The target is Enterocin A Immunity from Streptococcus, possibly a single domain of it: MAQGTLEKEILSLTAQLSELLIAHNYREAYTIAGTLNSKLKGDMVIALPIDQIREIQTQLRIYYRQNEKLNTISQSMYGTGKRLAALV

The starting antibody Fv, numbered sequentially along its heavy (H:) and light (L:) chains, is: VH: QVQLVESGPEMRKPGESLKISCKTSGYTFTNHFLAWVRQLPGKGLQWMGIIYPKTSYTRYHPSVQGHVTMSTDSSLTTAYLQWSSLKASDTGIYYCARQGNSSSYPTLFDSWGQGTLVTVSS VL: DIQLTQSPDSLAVSLGERATINCKSSQSLPPFSSSISFLAWYQHKSGQPPKLLFFWTDDRASGVSDRFSGSGSGTDFTLTIDNLQAEDVALYYCQHFSVNSRNFGQGTKLEIK

Co-folded model of the target and the binder:
Amino acid sequence: MAQGTLEKEILSLTAQLSELLIAHNYREAYTIAGTLNSKLKGDMVIALPIDQIREIQTQLRIYYRQNEKLNTISQSMYGTGKRLAALV
Amino acid sequence: QVQLVESGPEMRKPGESLKISCKTSGYTFTNHFLAWVRQLPGKGLQWMGIIYPKTSYTRYHPSVQGHVTMSTDSSLTTAYLQWSSLKASDTGIYYCARQGNSSSYPTLFDSWGQGTLVTVSS
Amino acid sequence: DIQLTQSPDSLAVSLGERATINCKSSQSLPPFSSSISFLAWYQHKSGQPPKLLFFWTDDRASGVSDRFSGSGSGTDFTLTIDNLQAEDVALYYCQHFSVNSRNFGQGTKLEIK
């Protein structure tokens, strides 16, 4: 029960992150990525949609290349993206 | 409190242009995707595309790509759907719908307009 | 692209009985856990806009009667309406949402027998 609720939250946040990145709303994407990162646990077992994870990674690479002078934001989101990819 | 109010019924002939509207209220217009969903005669619901007002990002369903244009005016909190050249096969009911965000039903269509009937005939 | 096929296309059920509507996806829907998938259900009554009923397969939207329940996983999903009431007459749609798509099933018409 508690794992199912956290899993739904992570899946919802992952979907939102991918859509916000696609829409280039990076301020809201950063907020969602931070929330998502705070909920990911090191021993977590969760099945994540590979197409959403691929899209997140693609958009983060684009964002990072365009915004290197804002490295704190890009590094935080990139770290969250890597954690999501490790769970797939 | 969230409301989406669509423009009234339209009658047109094939080849004519049309722009219908979806006036929103009760939420921060630029913080939500907005979708257009149609129902053609004898068919079910069919999503047509989504638009993100803050950035003007759009995504169209392949079946309407190049045939319709979605746009918004954030100062009027209004979304638009337009055709430059209508076909008889465009006859149907057109709904706008708000996509939820983190404070509602994320990624789902949680608020809908009442629908605009578009009739295209000779 | 993921296609959704509902069954039956229409059904008639007596008042007070149980209605069952099925939705089958062309591919297994993520996440692949038994109770959680990117699948929603909508009710569309004549003359009204569609209304969200369920999301994540089995999460009920606010204001939806507990007579409605959702279940399923993988490729097979079900909406169940117990103790059918006259106000439940409507078209019902399943929907899958993903990065690129918000596809609906073709709909199931529910009538009173």

All structures and binding outcomes here are computed, and none has been measured.

The first mutant is H:p.Thr55Tyr/L:p.Phe38Met. H:Thr55 in CDR-H2 rests on target Ala23 and hydrogen-bonds to its backbone, while L:Phe38 in CDR-L1 lies against target Leu11. The pair is predicted to diminish binding, and the model cannot place the complex reliably. Tyrosine may be too long to make threonine's hydrogen bond, and methionine lacks a flat ring, but either change could be responsible.

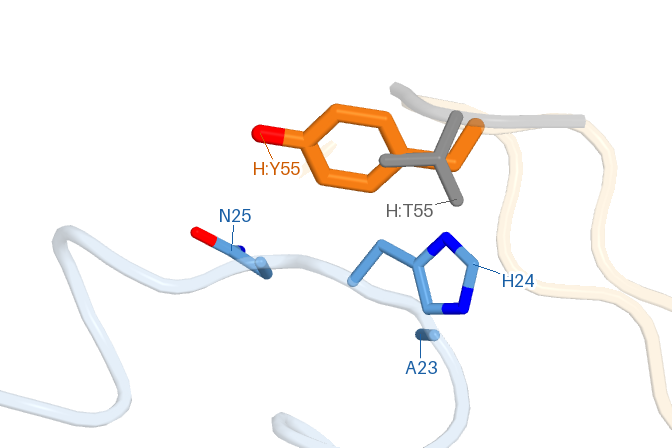
H:p.Thr55Tyr beside target Ala23, His24 and Asn25, with the old side chain gray, the new one orange and target residues blue. Only one of the repeated predictions is pictured each time, with dashes for its possible hydrogen bonds; only those that persist from model to model count as bonds in the text.

L:p.Phe38His changes that same Leu11 contact on its own. Computed binding goes down, with no dependable pose. Histidine keeps a ring but is smaller and more polar, which probably suits a leucine neighbor poorly.

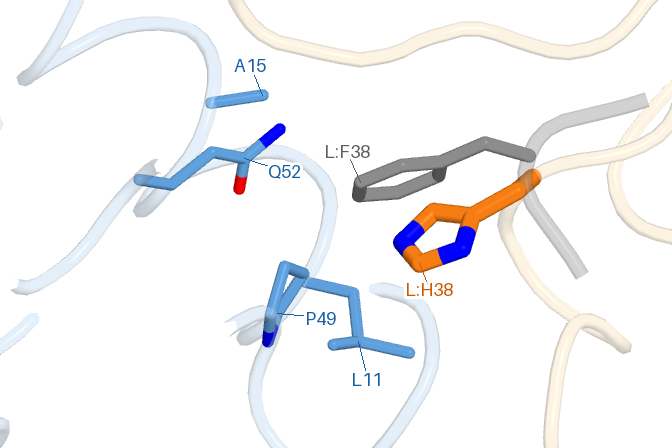
L:p.Phe38His with target Leu11, Ala15, Pro49 and Gln52.

Next is L:p.Pro30His/L:p.Phe38Asn/L:p.Asp59Tyr. The original residues touch target Pro49, cover target Leu11 and form a salt bridge with target Lys8, respectively. Predicted affinity is lower, and the binding geometry is uncertain. Another polar residue at L:38 is a plausible cause, though the other replacements may contribute.

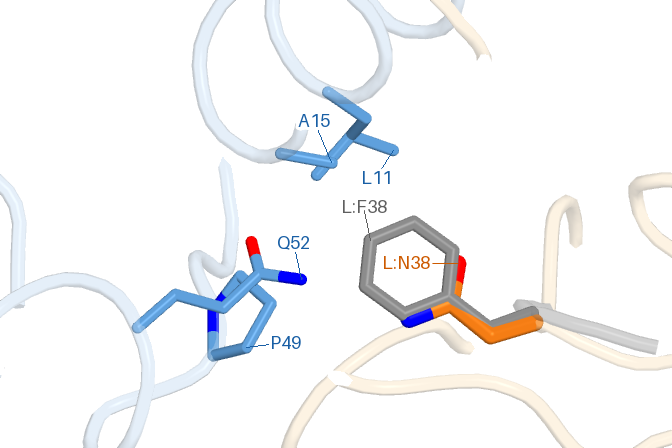
L:p.Phe38Asn, superposed on the starting complex, near target Leu11, Ala15, Pro49 and Gln52.

H:p.Ser102Tyr alters a CDR-H3 residue whose backbone hydrogen-bonds to target Gln16. It is predicted to diminish binding and yields no trustworthy pose. A backbone bond needs no particular side chain, so the ring may instead crowd the target helix or reshape the loop.

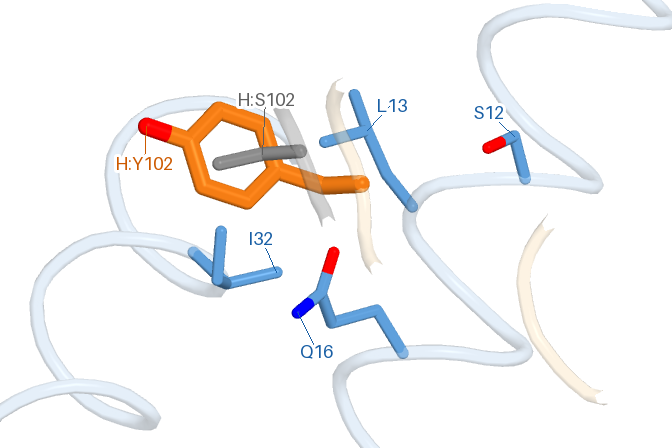
H:p.Ser102Tyr among target Ser12, Leu13, Gln16 and Ile32.

In H:p.Tyr57Ile/L:p.Phe32Tyr, the outgoing CDR-H2 tyrosine sits on target Ile22 and Ala23, and the CDR-L1 phenylalanine only grazes target Ala47. Computed binding goes up, making this the current lead. H:Ile57 touches Ala23 and His24, while L:Tyr32 has no consistent partner in this model. Elsewhere, H:Pro106 meets target Ala15, H:Thr107 meets Glu19 and L:Ile36 reaches Leu11. The Fv seems to settle more closely along the helix, although neither replacement can be credited alone.

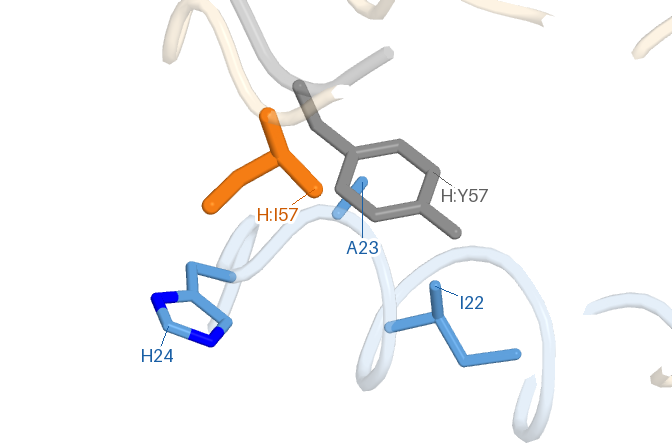
H:p.Tyr57Ile against target Ile22, Ala23 and His24.

H:p.Ser104His/L:p.Ser98Tyr enlarges two serines, one in CDR-H3 that brushes target Ser12 and one in CDR-L3 that brushes target Asp51. Predicted affinity is lower than the current lead's. H:His104 remains marginal, but L:Tyr98 lies against Pro49 and Asp51 and hydrogen-bonds to the latter, and H:Ser102 regains its backbone bond to Gln16. Meanwhile H:Pro106 loses Ala15, L:Ile36 loses Leu11 and L:Phe38 loses Gln52. The new contacts apparently do not make up for the packing given up.

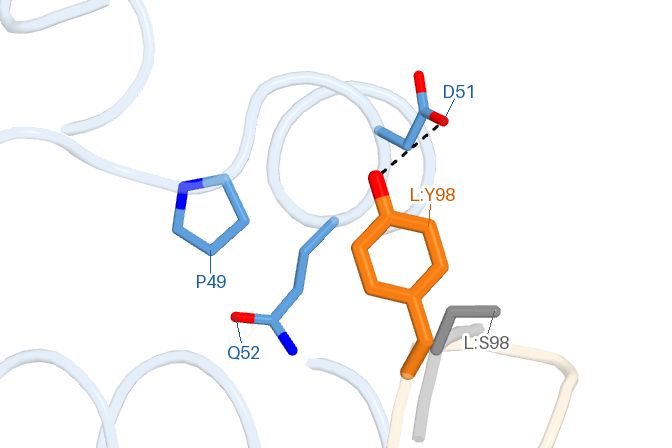
L:p.Ser98Tyr with target Pro49, Asp51 and Gln52.

L:p.Phe38Ile replaces a ring that, in the current lead, rests on target Pro49 and Gln52. Computed binding goes down. The isoleucine makes no lasting contact, and L:Ile36 again comes off Leu11. Together with the histidine result, this suggests that the position needs both the reach and the nonpolar face of phenylalanine.

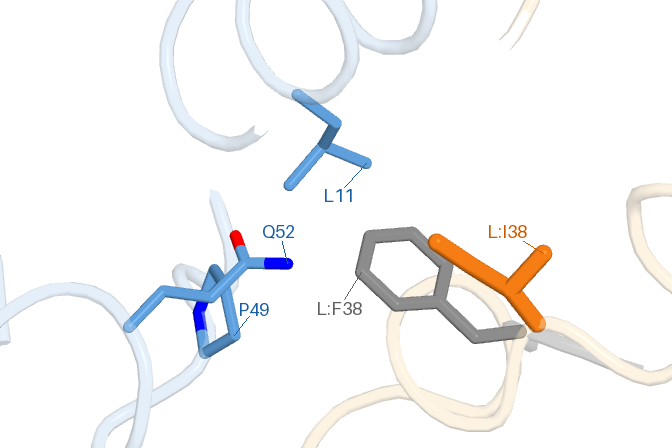
L:p.Phe38Ile near target Leu11, Pro49 and Gln52.

With L:p.Ser33Tyr, the residue replaced is a CDR-L1 serine in faint contact with target Glu7 and Ala47. The change is predicted to diminish binding. Tyrosine finds no stable partner, and although H:Ile57 picks up target Ile22 and L:Phe38 picks up Leu11, H:Ser103 loses its backbone hydrogen bond to Ser12. A small shift of the whole Fv may explain such distant effects.

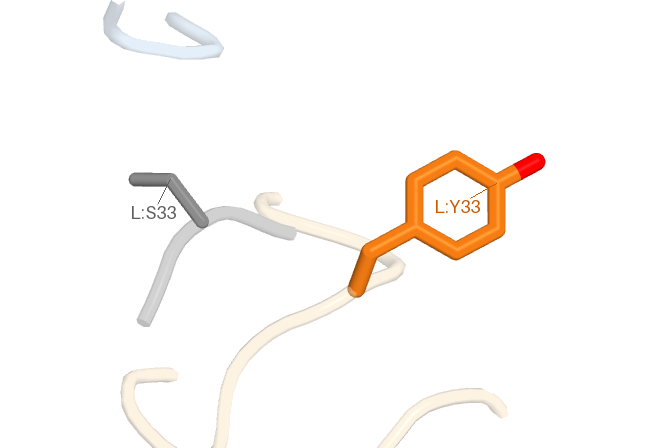
L:p.Ser33Tyr, with the two binders superposed and no target residue close enough to draw.

H:p.Pro106Val exchanges the CDR-H3 proline that sits on target Ala15. Predicted affinity is higher, so this becomes the current lead. Valine covers both Ala15 and Gln16, and L:Phe97 now touches Glu19, while H:Thr107 lets go of Glu19 and L:Phe38 of Gln52. The branched side chain probably fits this helix face better, and releasing proline's backbone constraint may also help.

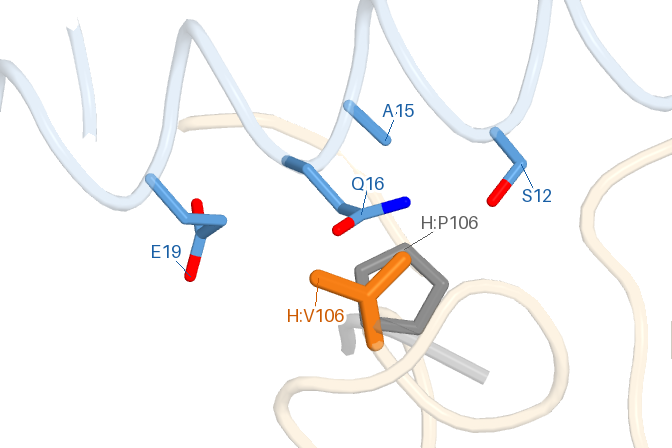
H:p.Pro106Val facing target Ser12, Ala15, Gln16 and Glu19.

Then comes H:p.Ser102Ala/H:p.Ser103Asp/L:p.Phe97Pro. H:Ser102 skims target Ser12 and Gln16, H:Ser103 bonds to Ser12 through its backbone, and L:Phe97 leans on target Glu19. Computed binding goes down sharply, and no convincing pose remains. A new charge in CDR-H3 or a proline in place of the CDR-L3 ring could each upset a central loop, but their effects cannot be separated.

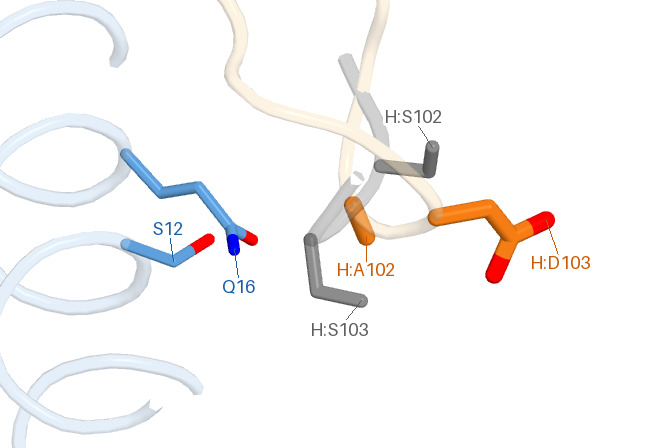
H:p.Ser102Ala/H:p.Ser103Asp alongside target Ser12 and Gln16.

L:p.Pro31Val/L:p.Ser33Asn/L:p.Asp59Ser changes a proline on target Leu11, a serine just reaching target Glu7, and the CDR-L2 aspartate paired with target Lys8. The combination is predicted to boost binding, and all three replacements pass into the current lead. L:Asn33 touches target Gly4, L:Val31 only grazes Ala47, and L:Ser59 has no regular contact. These contacts alone hardly explain the gain, which may come from a rearranged CDR-L1. The Lys8 salt bridge appears dispensable in this setting.

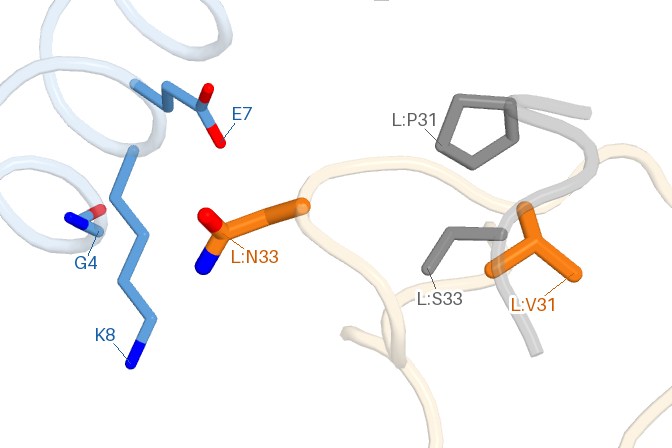
L:p.Ser33Asn and L:p.Pro31Val, with the binders superposed, near target Gly4, Glu7 and Lys8.

L:p.Ser34Asn concerns a CDR-L1 residue with no persistent target contact. Predicted affinity is about the same, and the current lead stays. Asparagine does not engage the target either, as expected of a polar swap away from the contact surface.

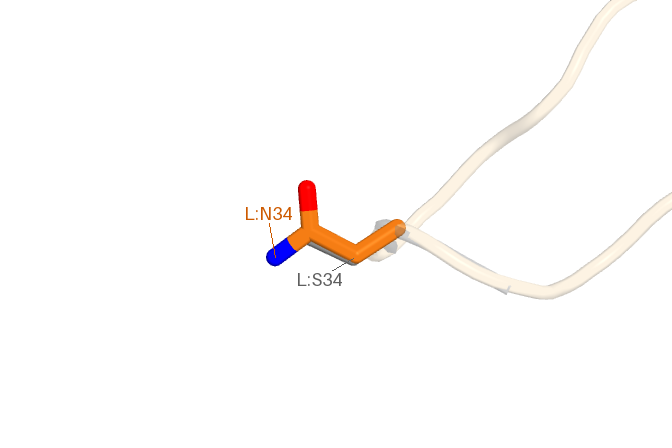
L:p.Ser34Asn, with no target residue near enough to be shown.

H:p.Ile57Glu/L:p.Tyr32Phe revisits two positions. H:Ile57 touches target Ala23 and His24, and L:Tyr32 by now nestles among target Leu11, Ala47, Leu48 and Pro49. Computed binding is essentially unchanged, so neither replacement is kept. Phenylalanine holds the same contacts, suggesting that the ring matters more than the hydroxyl. Glutamate also keeps its predecessor's neighbors and adds a hydrogen bond to His24, so H:57 seemingly need not be hydrophobic.

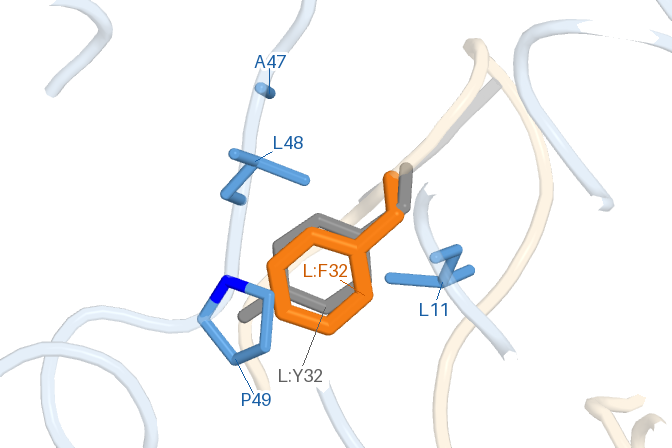
L:p.Tyr32Phe among target Leu11, Ala47, Leu48 and Pro49.

H:p.Gln99Asn/H:p.Ser103Thr makes two conservative changes in CDR-H3, where H:Gln99 hydrogen-bonds to target Glu19 and the H:Ser103 backbone to target Ser12. Predicted affinity is much lower, and the model no longer settles on a pose. Asparagine may be too short to reach Glu19, or threonine's branch may distort the loop. Chemical similarity is evidently no guarantee where geometry is tight.

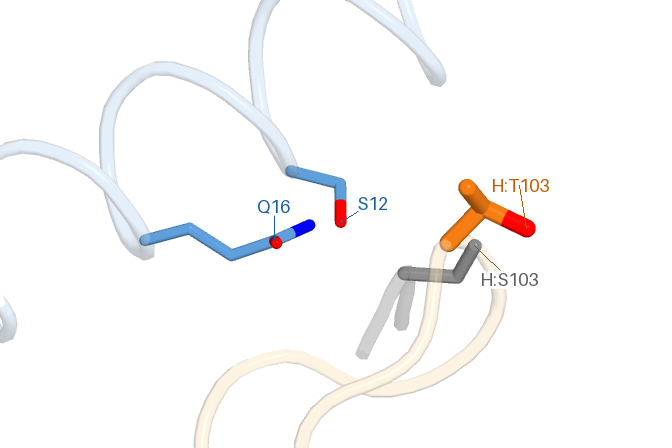
H:p.Ser103Thr next to target Ser12 and Gln16.

In H:p.Tyr52Asn/H:p.Ile57Asp/L:p.Asn33Ala, the CDR-H2 tyrosine being replaced covers target Ala23 and Asn25 and hydrogen-bonds to Asn25. H:Ile57 touches Ala23 and His24, and L:Asn33 touches Gly4. This mutant is predicted to diminish binding greatly, leaving the complex poorly defined. Since an acidic residue was tolerated at H:57, losing the tyrosine is the leading suspect, though it is never tested alone.

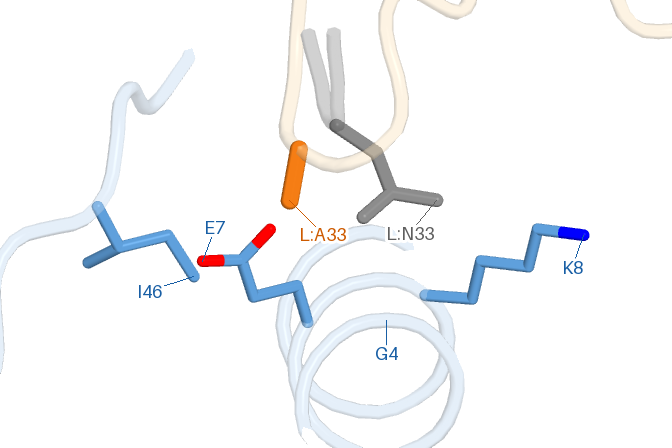
L:p.Asn33Ala, superposed on the current lead's complex, near target Gly4, Glu7, Lys8 and Ile46.

H:p.Ser102Gly/L:p.Ile36Leu swaps a serine at the edge of target Gln16 and an isoleucine resting on target Lys8 and Leu11. Computed binding goes down. Leucine keeps the same partners and glycine lightly touches Ser12 and Gln16, so the contacts do not account for the drop. A floppier CDR-H3 or a subtly poorer leucine fit are both possible.

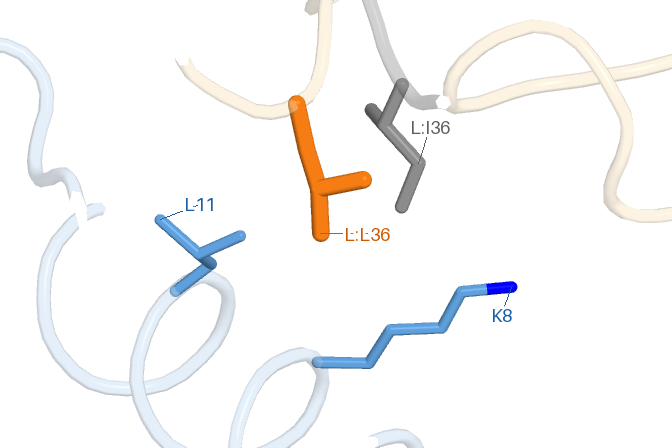
L:p.Ile36Leu against target Lys8 and Leu11.

H:p.Ile57Pro/H:p.Asn101Ile/L:p.Tyr32Ser replaces the isoleucine on target Ala23 and His24, an asparagine just within reach of target Gln16, and the ring lying between target Leu11 and Ala47 to Pro49. Predicted affinity is far lower, without a credible pose. Serine would leave that nonpolar patch uncovered, while the other replacements might bend CDR-H2 or disturb CDR-H3.

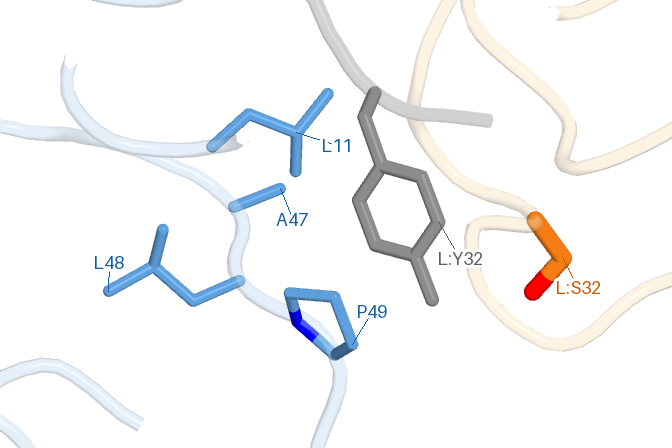
L:p.Tyr32Ser, superposed on the current lead's complex, with target Leu11, Ala47, Leu48 and Pro49.

H:p.Arg59Tyr changes a CDR-H2 arginine that leans on target Ile22 and forms a salt bridge with target Glu55. Computed binding holds roughly level, and the arginine is retained. Tyrosine stays on Ile22 and hydrogen-bonds to its backbone, and H:Phe33 also reaches Ile22. These additions plausibly offset the lost charge pair.

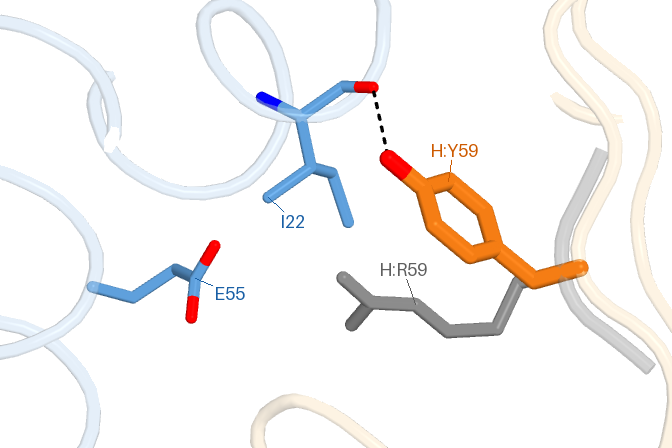
H:p.Arg59Tyr with target Ile22 and Glu55.

The best design overall carries H:p.Tyr57Ile/H:p.Pro106Val/L:p.Pro31Val/L:p.Phe32Tyr/L:p.Ser33Asn/L:p.Asp59Ser. Its predicted affinity is far higher than that of the starting Fv, although confidence in the modelled interface is only moderate.

Its sequence is: VH: QVQLVESGPEMRKPGESLKISCKTSGYTFTNHFLAWVRQLPGKGLQWMGIIYPKTSITRYHPSVQGHVTMSTDSSLTTAYLQWSSLKASDTGIYYCARQGNSSSYVTLFDSWGQGTLVTVSS VL: DIQLTQSPDSLAVSLGERATINCKSSQSLPVYNSSISFLAWYQHKSGQPPKLLFFWTDSRASGVSDRFSGSGSGTDFTLTIDNLQAEDVALYYCQHFSVNSRNFGQGTKLEIK

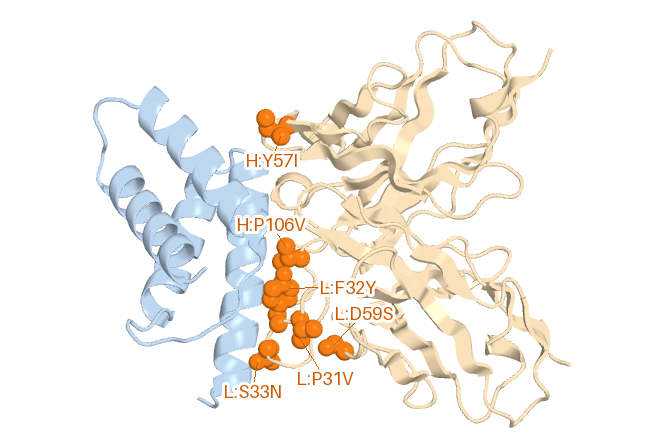
The whole final complex, with the target pale blue, the binder pale orange and side chains that differ from the start as orange spheres.

For this target, the predictions favor nonpolar cover over Leu11 and the neighboring Ala47 to Pro49 loop. That means phenylalanine at L:38 and an aromatic ring at L:32, with L:Ile36 and L:Trp56 lying across target Lys8 and Leu11. Further along the helix, valine is preferred to proline at H:106, against target Ala15, Gln16 and Glu19.

The models also favor keeping the polar anchors, although none is isolated by a single replacement. Target Glu19 takes a hydrogen bond from H:Gln99 and a salt bridge from L:Arg102, and target Ser12 bonds to the H:Ser103 backbone. Around target Ala23 to Asn25, H:Phe33 supplies packing, and H:Tyr52 and H:Thr55 add both packing and hydrogen bonds. L:Val99 holds the other flank at target Asp51, Gln52 and Glu55. There is more freedom at L:34, H:57 and H:59, and the salt bridges to Lys8 and Glu55 both look replaceable.

The predictions disfavor smaller or polar residues at L:38, tyrosine at H:102 or L:33, and even mild-looking combinations that alter H:99 to H:103. They also argue against gaining a contact at the rim when it costs packing on Leu11 and Ala15.